# Shaping a minibinder for a 4Fe-4S dicluster protein

How can a small helical protein grip a surface where hydrophobic side chains, positive charges and exposed backbone lie side by side? That is the problem posed by this site on a 4Fe-4S dicluster domain-containing protein from Methanosarcinales.

The target sequence is: MTVEIIIDNTCTGCGRCKKVCPKGPIIWDIKTRKDSNPKYFAANPDSCLFCKNCLSVCPVMAINVQNRSTFH

The starting minibinder, 90 residues long, is: SMEMMQKRLGMMMGAMGVIAPMMAEGKMDKKAEKKQEKLNKKIAKKGDRLKKEGKYDEKVFDIMDKAAEKYKEMAKEMSANEILDMALNL

Folding the sequences together gives this model.
């Protein structure tokens, strides 16, 4: 099972994705920017359990999670 | 049995399908937040064990989806704390 986690630029840095995630400390990290809010990203998506709760918990719907299989 | 562990994990994960929207809306008191963190630790442990045994698969996800529907009905009359208590006893 290969999971892809994508977060777009609408992320506000609220941290709910990390909090809801069973593997939150491993998967989710925050990137600090000079002129905007900090933004979360999936540093270690290989640990994902594919529950998709990060998608459900995000108040701005910035997160998409896909289960990708090997093609060919 | 691994089949029973698949069922229990799917039901735990299904409960989080109702809790996650509540977290998005800011509807979680501190007691519920602690229970959610405890449930996540249980989910992570069982998920790791099932992955190790090759049993973390579509059966778990199907059970999760079904359980989430049941928990949505329960949430009409039950609090986040009560739902989390039920899930922690699985």
């Amino acid at each position: 099972m290969t999971v892809e986690i994508i977060i777009d630029n609408t992320c506000t840095g609220c941290g709910r994705c990390k909090k809801v995630c069973p593997k939150g400390p491993i998967i989710w990290d925050i990137k600090t920017r000079k002129d905007s809010n900090p933004k979360y990203f999936a540093a270690n998506p290989d640990s994902c359990l594919f529950c998709k709760n990060c998608l459900s918990v995000c108040p701005v719907m910035a997160i998409n999670v896909q289960n990708r299989s090997t093609f060919h | 049995s691994m089949e029973m562990m698949q069922k229990r994990l799917g039901m735990m994960m299904g409960a989080m399908g109702v809790i996650a929207p509540m977290m998005a809306e800011g509807k979680m008191d501190k007691k519920a937040e602690k229970k959610q963190e405890k449930l996540n630790k249980k989910i992570a442990k069982k998920g790791d064990r099932l992955k190790k045994e090759g049993k973390y698969d579509e059966k778990v996800f199907d059970i999760m989806d079904k359980a989430a529907e049941k928990y949505k009905e329960m949430a009409k009359e039950m609090s986040a704390n009560e739902i989390l208590d039920m899930a922690l006893n699985l």

Every structure and binding effect described here is predicted by computation, not measured. Each design alters the reference, the best binder so far. Residues belong to the binder unless identified as the target's.

## E33R, A44G and D48V

What happens when helix 2 takes E33R, A44G and D48V together? The trio is expected to reduce affinity. The binder shifts its pose, losing the salt bridges from E33 and D48 to target K19 and K23, along with A44's packing against target P22 and K23. No single change can be blamed.

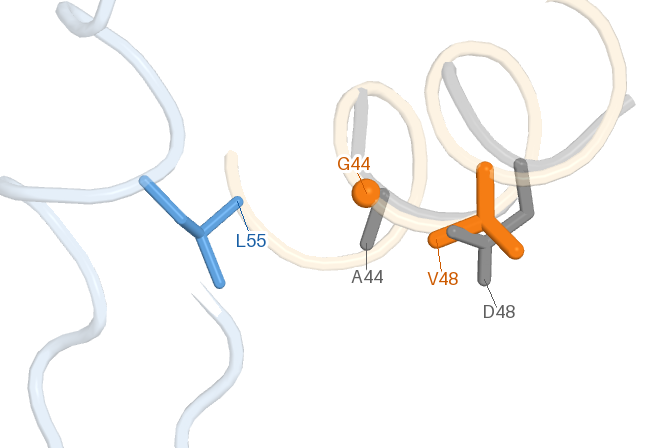
A44G and D48V near target L55, with the old binder laid onto the new pose (old side chains gray, new orange, target blue). Throughout, dashed lines are the polar contacts of just the one model drawn; the text counts only contacts that most of the models share.

## G17T

Does G17T, adding a small polar side chain to helix 1, matter? Predicted affinity stays about the same, so the reference stands. Like glycine, threonine only grazes target N53, and some packing on target V57 and C51 is lost elsewhere.

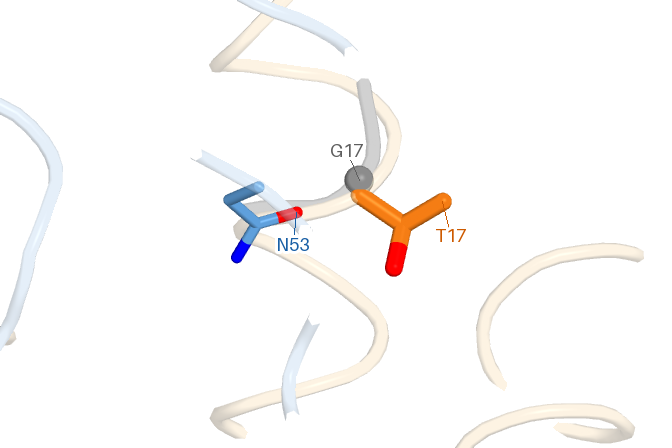
G17T beside target N53.

## N40Q

What if N40Q lengthens an amide on helix 2? Little change in affinity is expected, and N40 stays. Asparagine hydrogen-bonds to the backbone of target K19, V20 and C21. Glutamine keeps the first of these bonds and the packing on target P22; new contacts elsewhere may offset the losses.

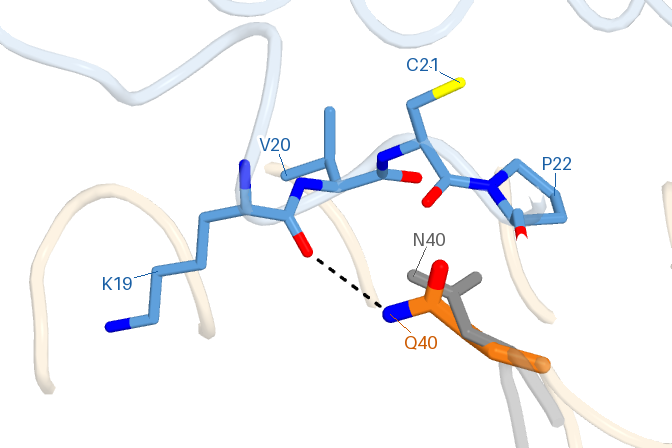
N40Q with target K19, V20, C21 and P22.

## A20D, E33S and Y56F

How do A20D, E33S and Y56F fare? Together they are expected to reduce affinity. On helix 1, D20 trades packing on target N53 and S56 for a salt bridge with target R16. Meanwhile S33 lets go of target K19, and loop residue F56 lacks the hydroxyl to bond with the backbone of target L49.

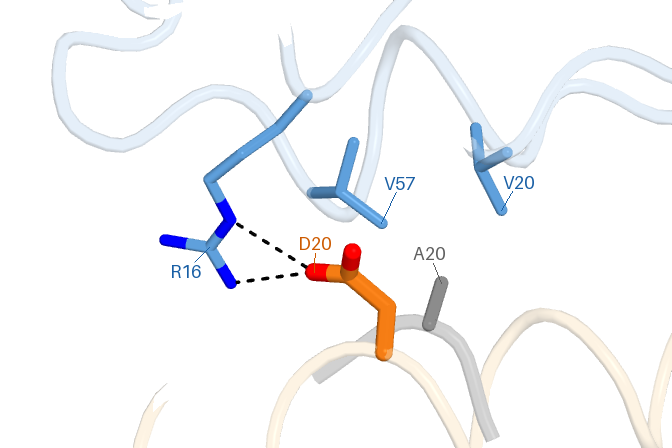
A20D with target R16, V20 and V57, the old binder laid onto the new pose.

## G47I

What does G47I do in helix 2? It is expected to reduce affinity sharply. Glycine lies just within reach of target L49, whereas the isoleucine variant has no reliable bound arrangement. A bulky, branched side chain may not fit here.

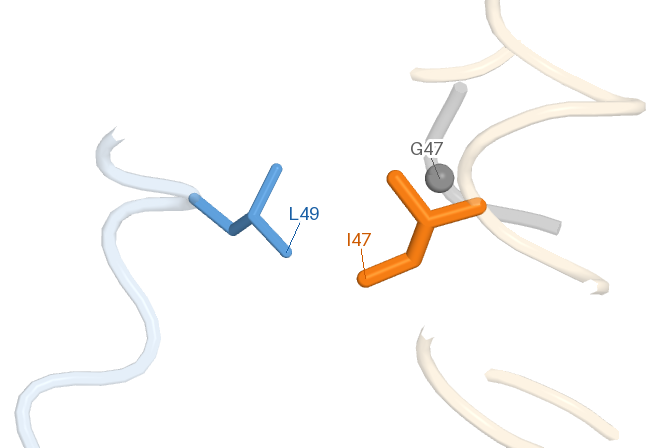
G47I beside target L49.

## M13H

How does M13H, placing a ring on helix 1, compare? It is expected to enhance affinity, and this design becomes the reference. Histidine keeps methionine's contact with target C51 and adds target L49, suggesting that its flat ring sits well against this loop.

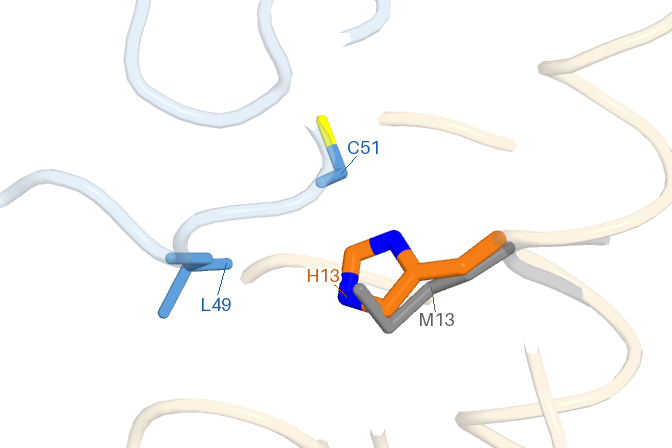
M13H with target L49 and C51.

## H13N, A20F and A24M

What follows from H13N, A20F and A24M, all on helix 1? A large drop in affinity is predicted. N13 only brushes the target where histidine packed. F20 reaches target V20 but leaves target S56, and M24 meets target V57 as alanine did. Lost packing, added bulk or both could be responsible.

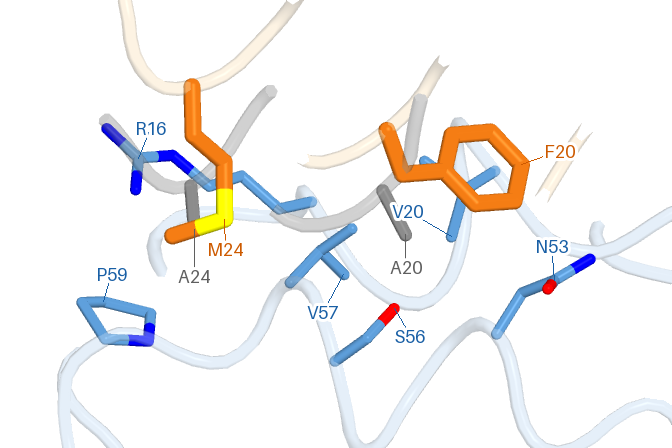
A20F and A24M among target R16, V20, N53, S56, V57 and P59.

## Q36L

Does it matter if Q36L removes an amide from helix 2? Expected affinity is essentially unchanged, and Q36 is retained. Leucine gives up the hydrogen bond to the backbone of target K19 and makes only glancing contact, so that bond appears dispensable.

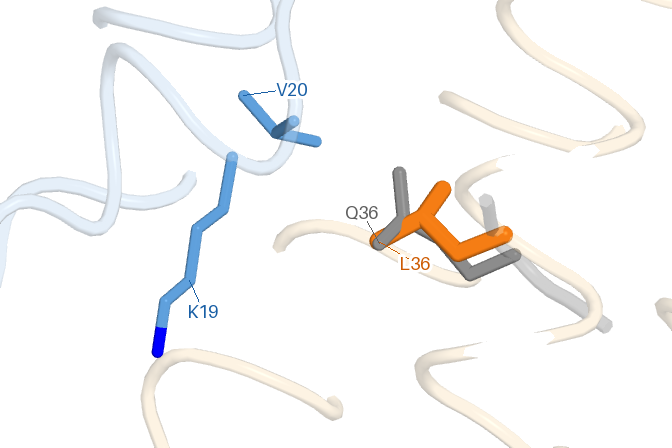
Q36L near target K19 and V20.

## I43V

What if I43V trims one carbon from a side chain on helix 2? This is expected to reduce affinity. Valine still rests on target P22, but Q36 and N40 lose hydrogen bonds to the backbone of target K19 and V20. Isoleucine may seat the helix better for those bonds.

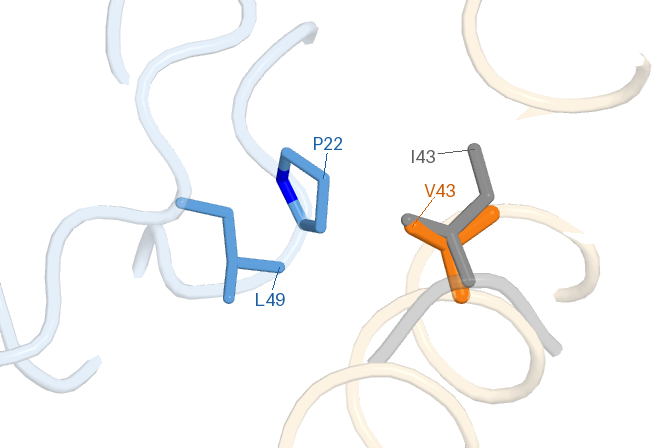
I43V with target P22 and L49.

## R8K, A24E and M64F

Where do R8K, A24E and M64F lead? Predicted affinity falls. Position 8 has no lasting target contact either way, and F64 on helix 3 meets target C51 as methionine did. E24 brings a charge against nonpolar target V57 and P59, a possible mismatch, while A20 loses target S56 and V57.

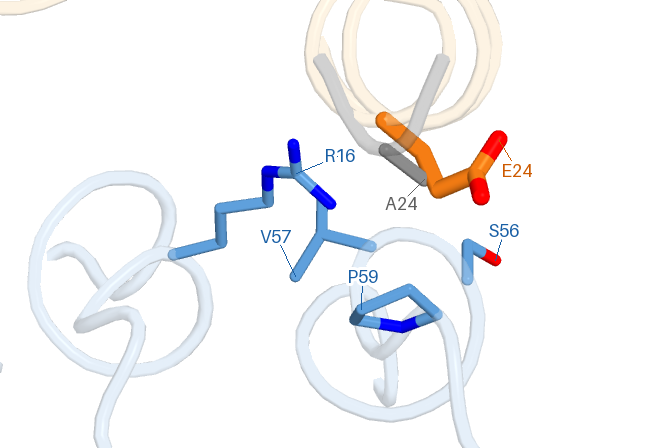
A24E with target R16, S56, V57 and P59.

## H13M, A24E and I43N

And H13M with A24E and I43N? The combination is expected to reduce affinity greatly. No dependable complex emerges, so contacts cannot apportion the loss. The design undoes the histidine gain and puts polar groups where A24 and I43 met nonpolar target V57 and P22.

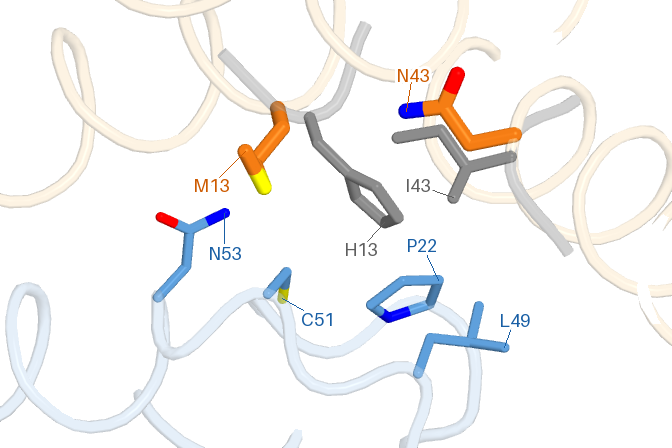
H13M and I43N laid onto the reference pose, with target P22, L49, C51 and N53.

## N40I

How does the hydrophobic swap N40I turn out? It is expected to reduce affinity. Isoleucine lies against target V20 and P22 but cannot make asparagine's hydrogen bonds to the target backbone. Since glutamine is tolerated, an amide seems to be what this position needs.

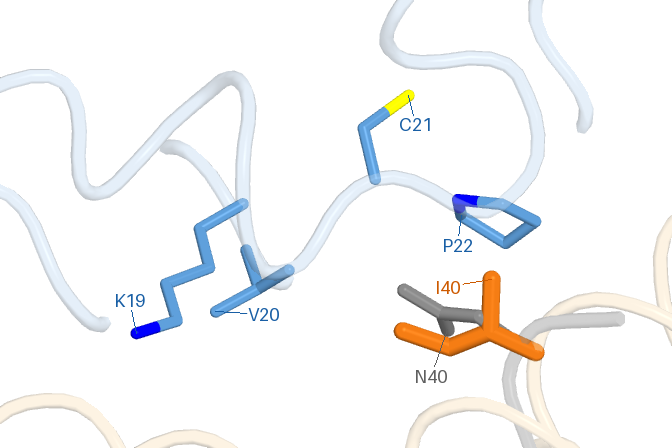
N40I with target K19, V20, C21 and P22.

## M64R

What happens when M64R puts a positive charge on helix 3? The change is expected to enhance affinity and joins the reference. Arginine keeps the packing on target C51 and adds a hydrogen bond to the backbone of target F50, which may outweigh the like charge of nearby target K52. Elsewhere, E37 takes over E33's salt bridge with target K19.

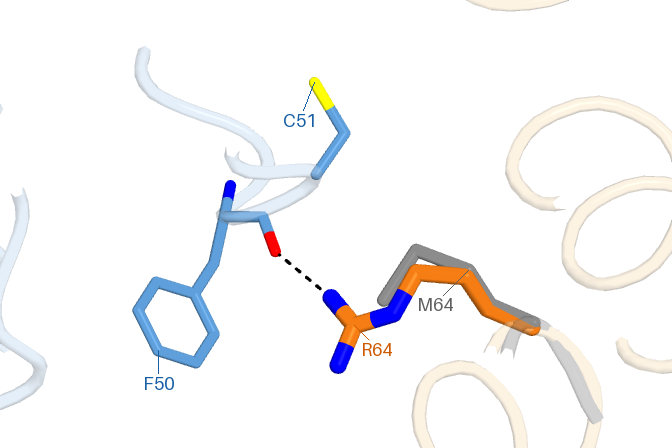
M64R with target F50 and C51.

## E33W

How does a large aromatic fare in E33W? Predicted affinity drops steeply. In the reference, E33 still lies against target K19; with tryptophan, the binder cannot be placed with confidence. Extra bulk or the loss of negative charge beside the lysine could explain it.

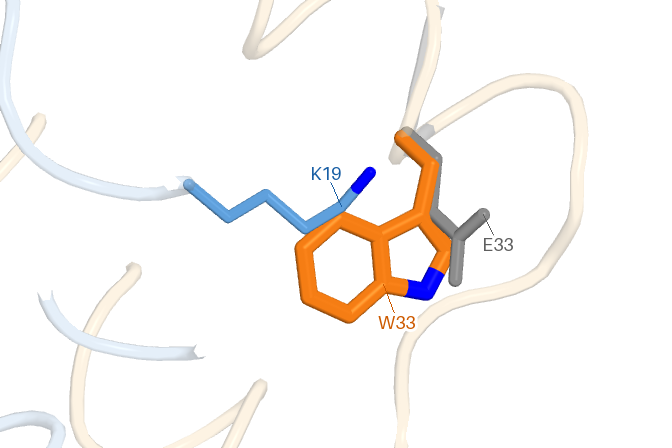
E33W laid onto the reference pose beside target K19.

## G17N, P21M and G47A

What comes of combining G17N, P21M and G47A? The set is expected to enhance affinity, and all three changes enter the reference. Where glycine scarcely touched, N17 hydrogen-bonds to target N53 and S56. A47 settles against target L49, apparently fitting where isoleucine does not. M21, like proline, only skims target S56, while nearby M16 gains packing on target V20 and N53. Replacing glycine and proline may also steady the helices, but no change can be credited alone.

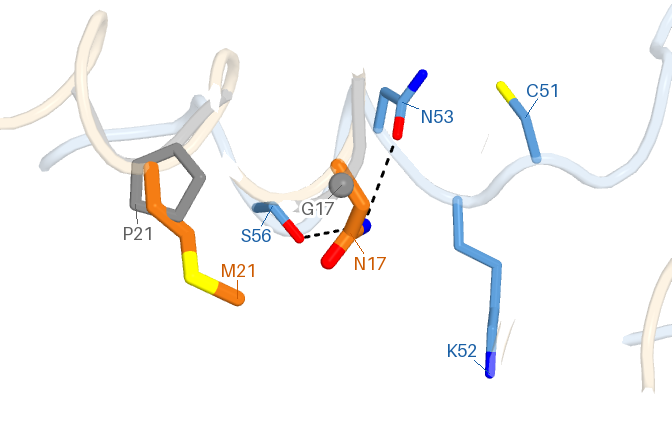
G17N and P21M with target C51, K52, N53 and S56.

## Y56L

What does Y56L do in the binder's loop? It is expected to reduce affinity markedly. Leucine still contacts target M1 and L49 but loses the hydrogen bond to the latter's backbone. The earlier design containing Y56F loses that bond too, which points to a role for tyrosine's hydroxyl.

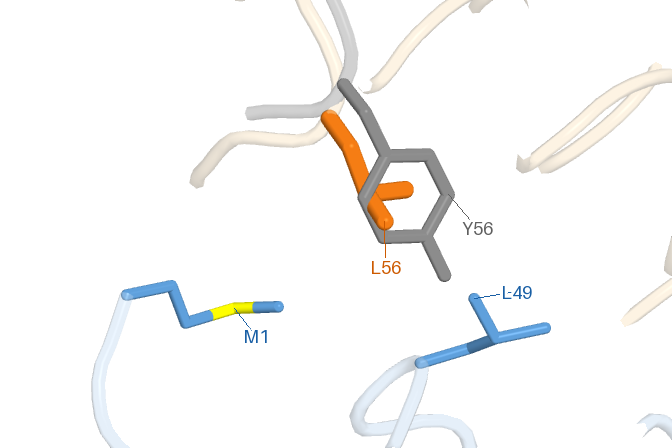
Y56L with target M1 and L49.

## I43Y

Suppose I43Y enlarges the side chain facing target P22? A large loss of affinity is predicted. Tyrosine contacts target L49 as well as the proline, yet M16 and A20 lose packing on target V20, N53 and S56. The ring may push helix 1 out of place.

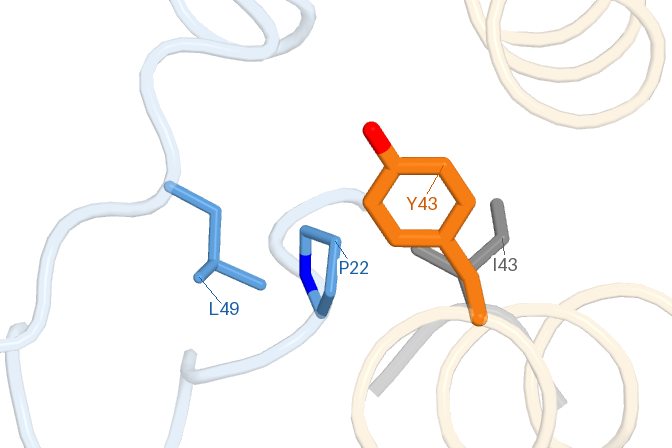
I43Y with target P22 and L49.

## E33K

What is the effect of reversing a charge with E33K? It is expected to reduce affinity. Glutamate's contact with target K19 disappears, and lysine finds no stable partner. Repulsion is plausible, and every design that removes this glutamate fares worse.

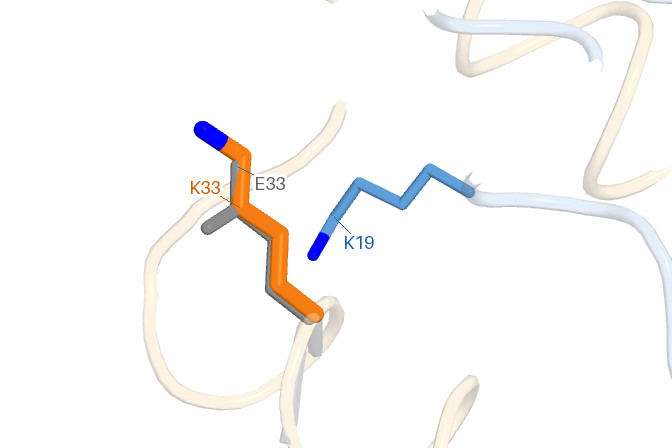
E33K near target K19.

## H13V, A20Y and D48W

How does the binder respond to H13V, A20Y and D48W? Expected affinity falls a long way, and the reference stands. No trustworthy pose is available to explain why. The changes remove the ring on target C51, enlarge an alanine nestled against the target, and eliminate the salt bridge to target K23.

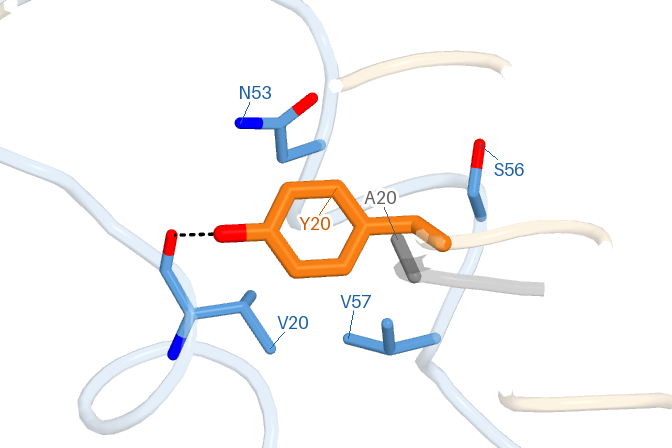
A20Y with target V20, N53, S56 and V57.

## The resulting binder

The best design carries M13H, G17N, P21M, G47A and M64R, which together are expected to enhance affinity greatly over the start.

Its sequence is: SMEMMQKRLGMMHGAMNVIAMMMAEGKMDKKAEKKQEKLNKKIAKKADRLKKEGKYDEKVFDIRDKAAEKYKEMAKEMSANEILDMALNL

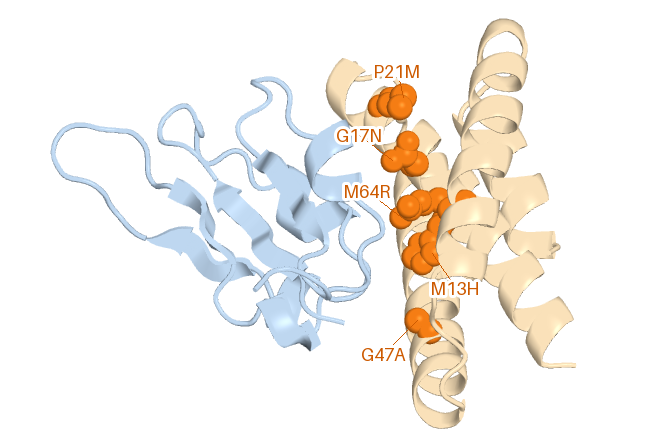
The whole final complex, with the target pale blue, the binder pale orange and side chains that differ from the start as orange spheres.

## What this target wants

The predictions favor snug packing combined with hydrogen bonds to the target's backbone. Those bonds come from an amide at binder position 40, tyrosine at 56 and arginine at 64, which reach target V20, L49 and F50 respectively.

For packing, they favor histidine at 13 against target C51 and isoleucine at 43 against target P22, where both smaller and larger residues do worse. The best design also has alanines at 20, 24 and 47 and an asparagine at 17 bonding to target N53 and S56, though these choices rest largely on combined changes. F61 covers target M1 and F50 but is untested. Acidic residues at 33, 37 and 48 complement target K19 and K23.

The predictions disfavor large side chains at 47 and probably 20, positive charge or bulk at 33, and purely hydrophobic replacements at 40 and 56.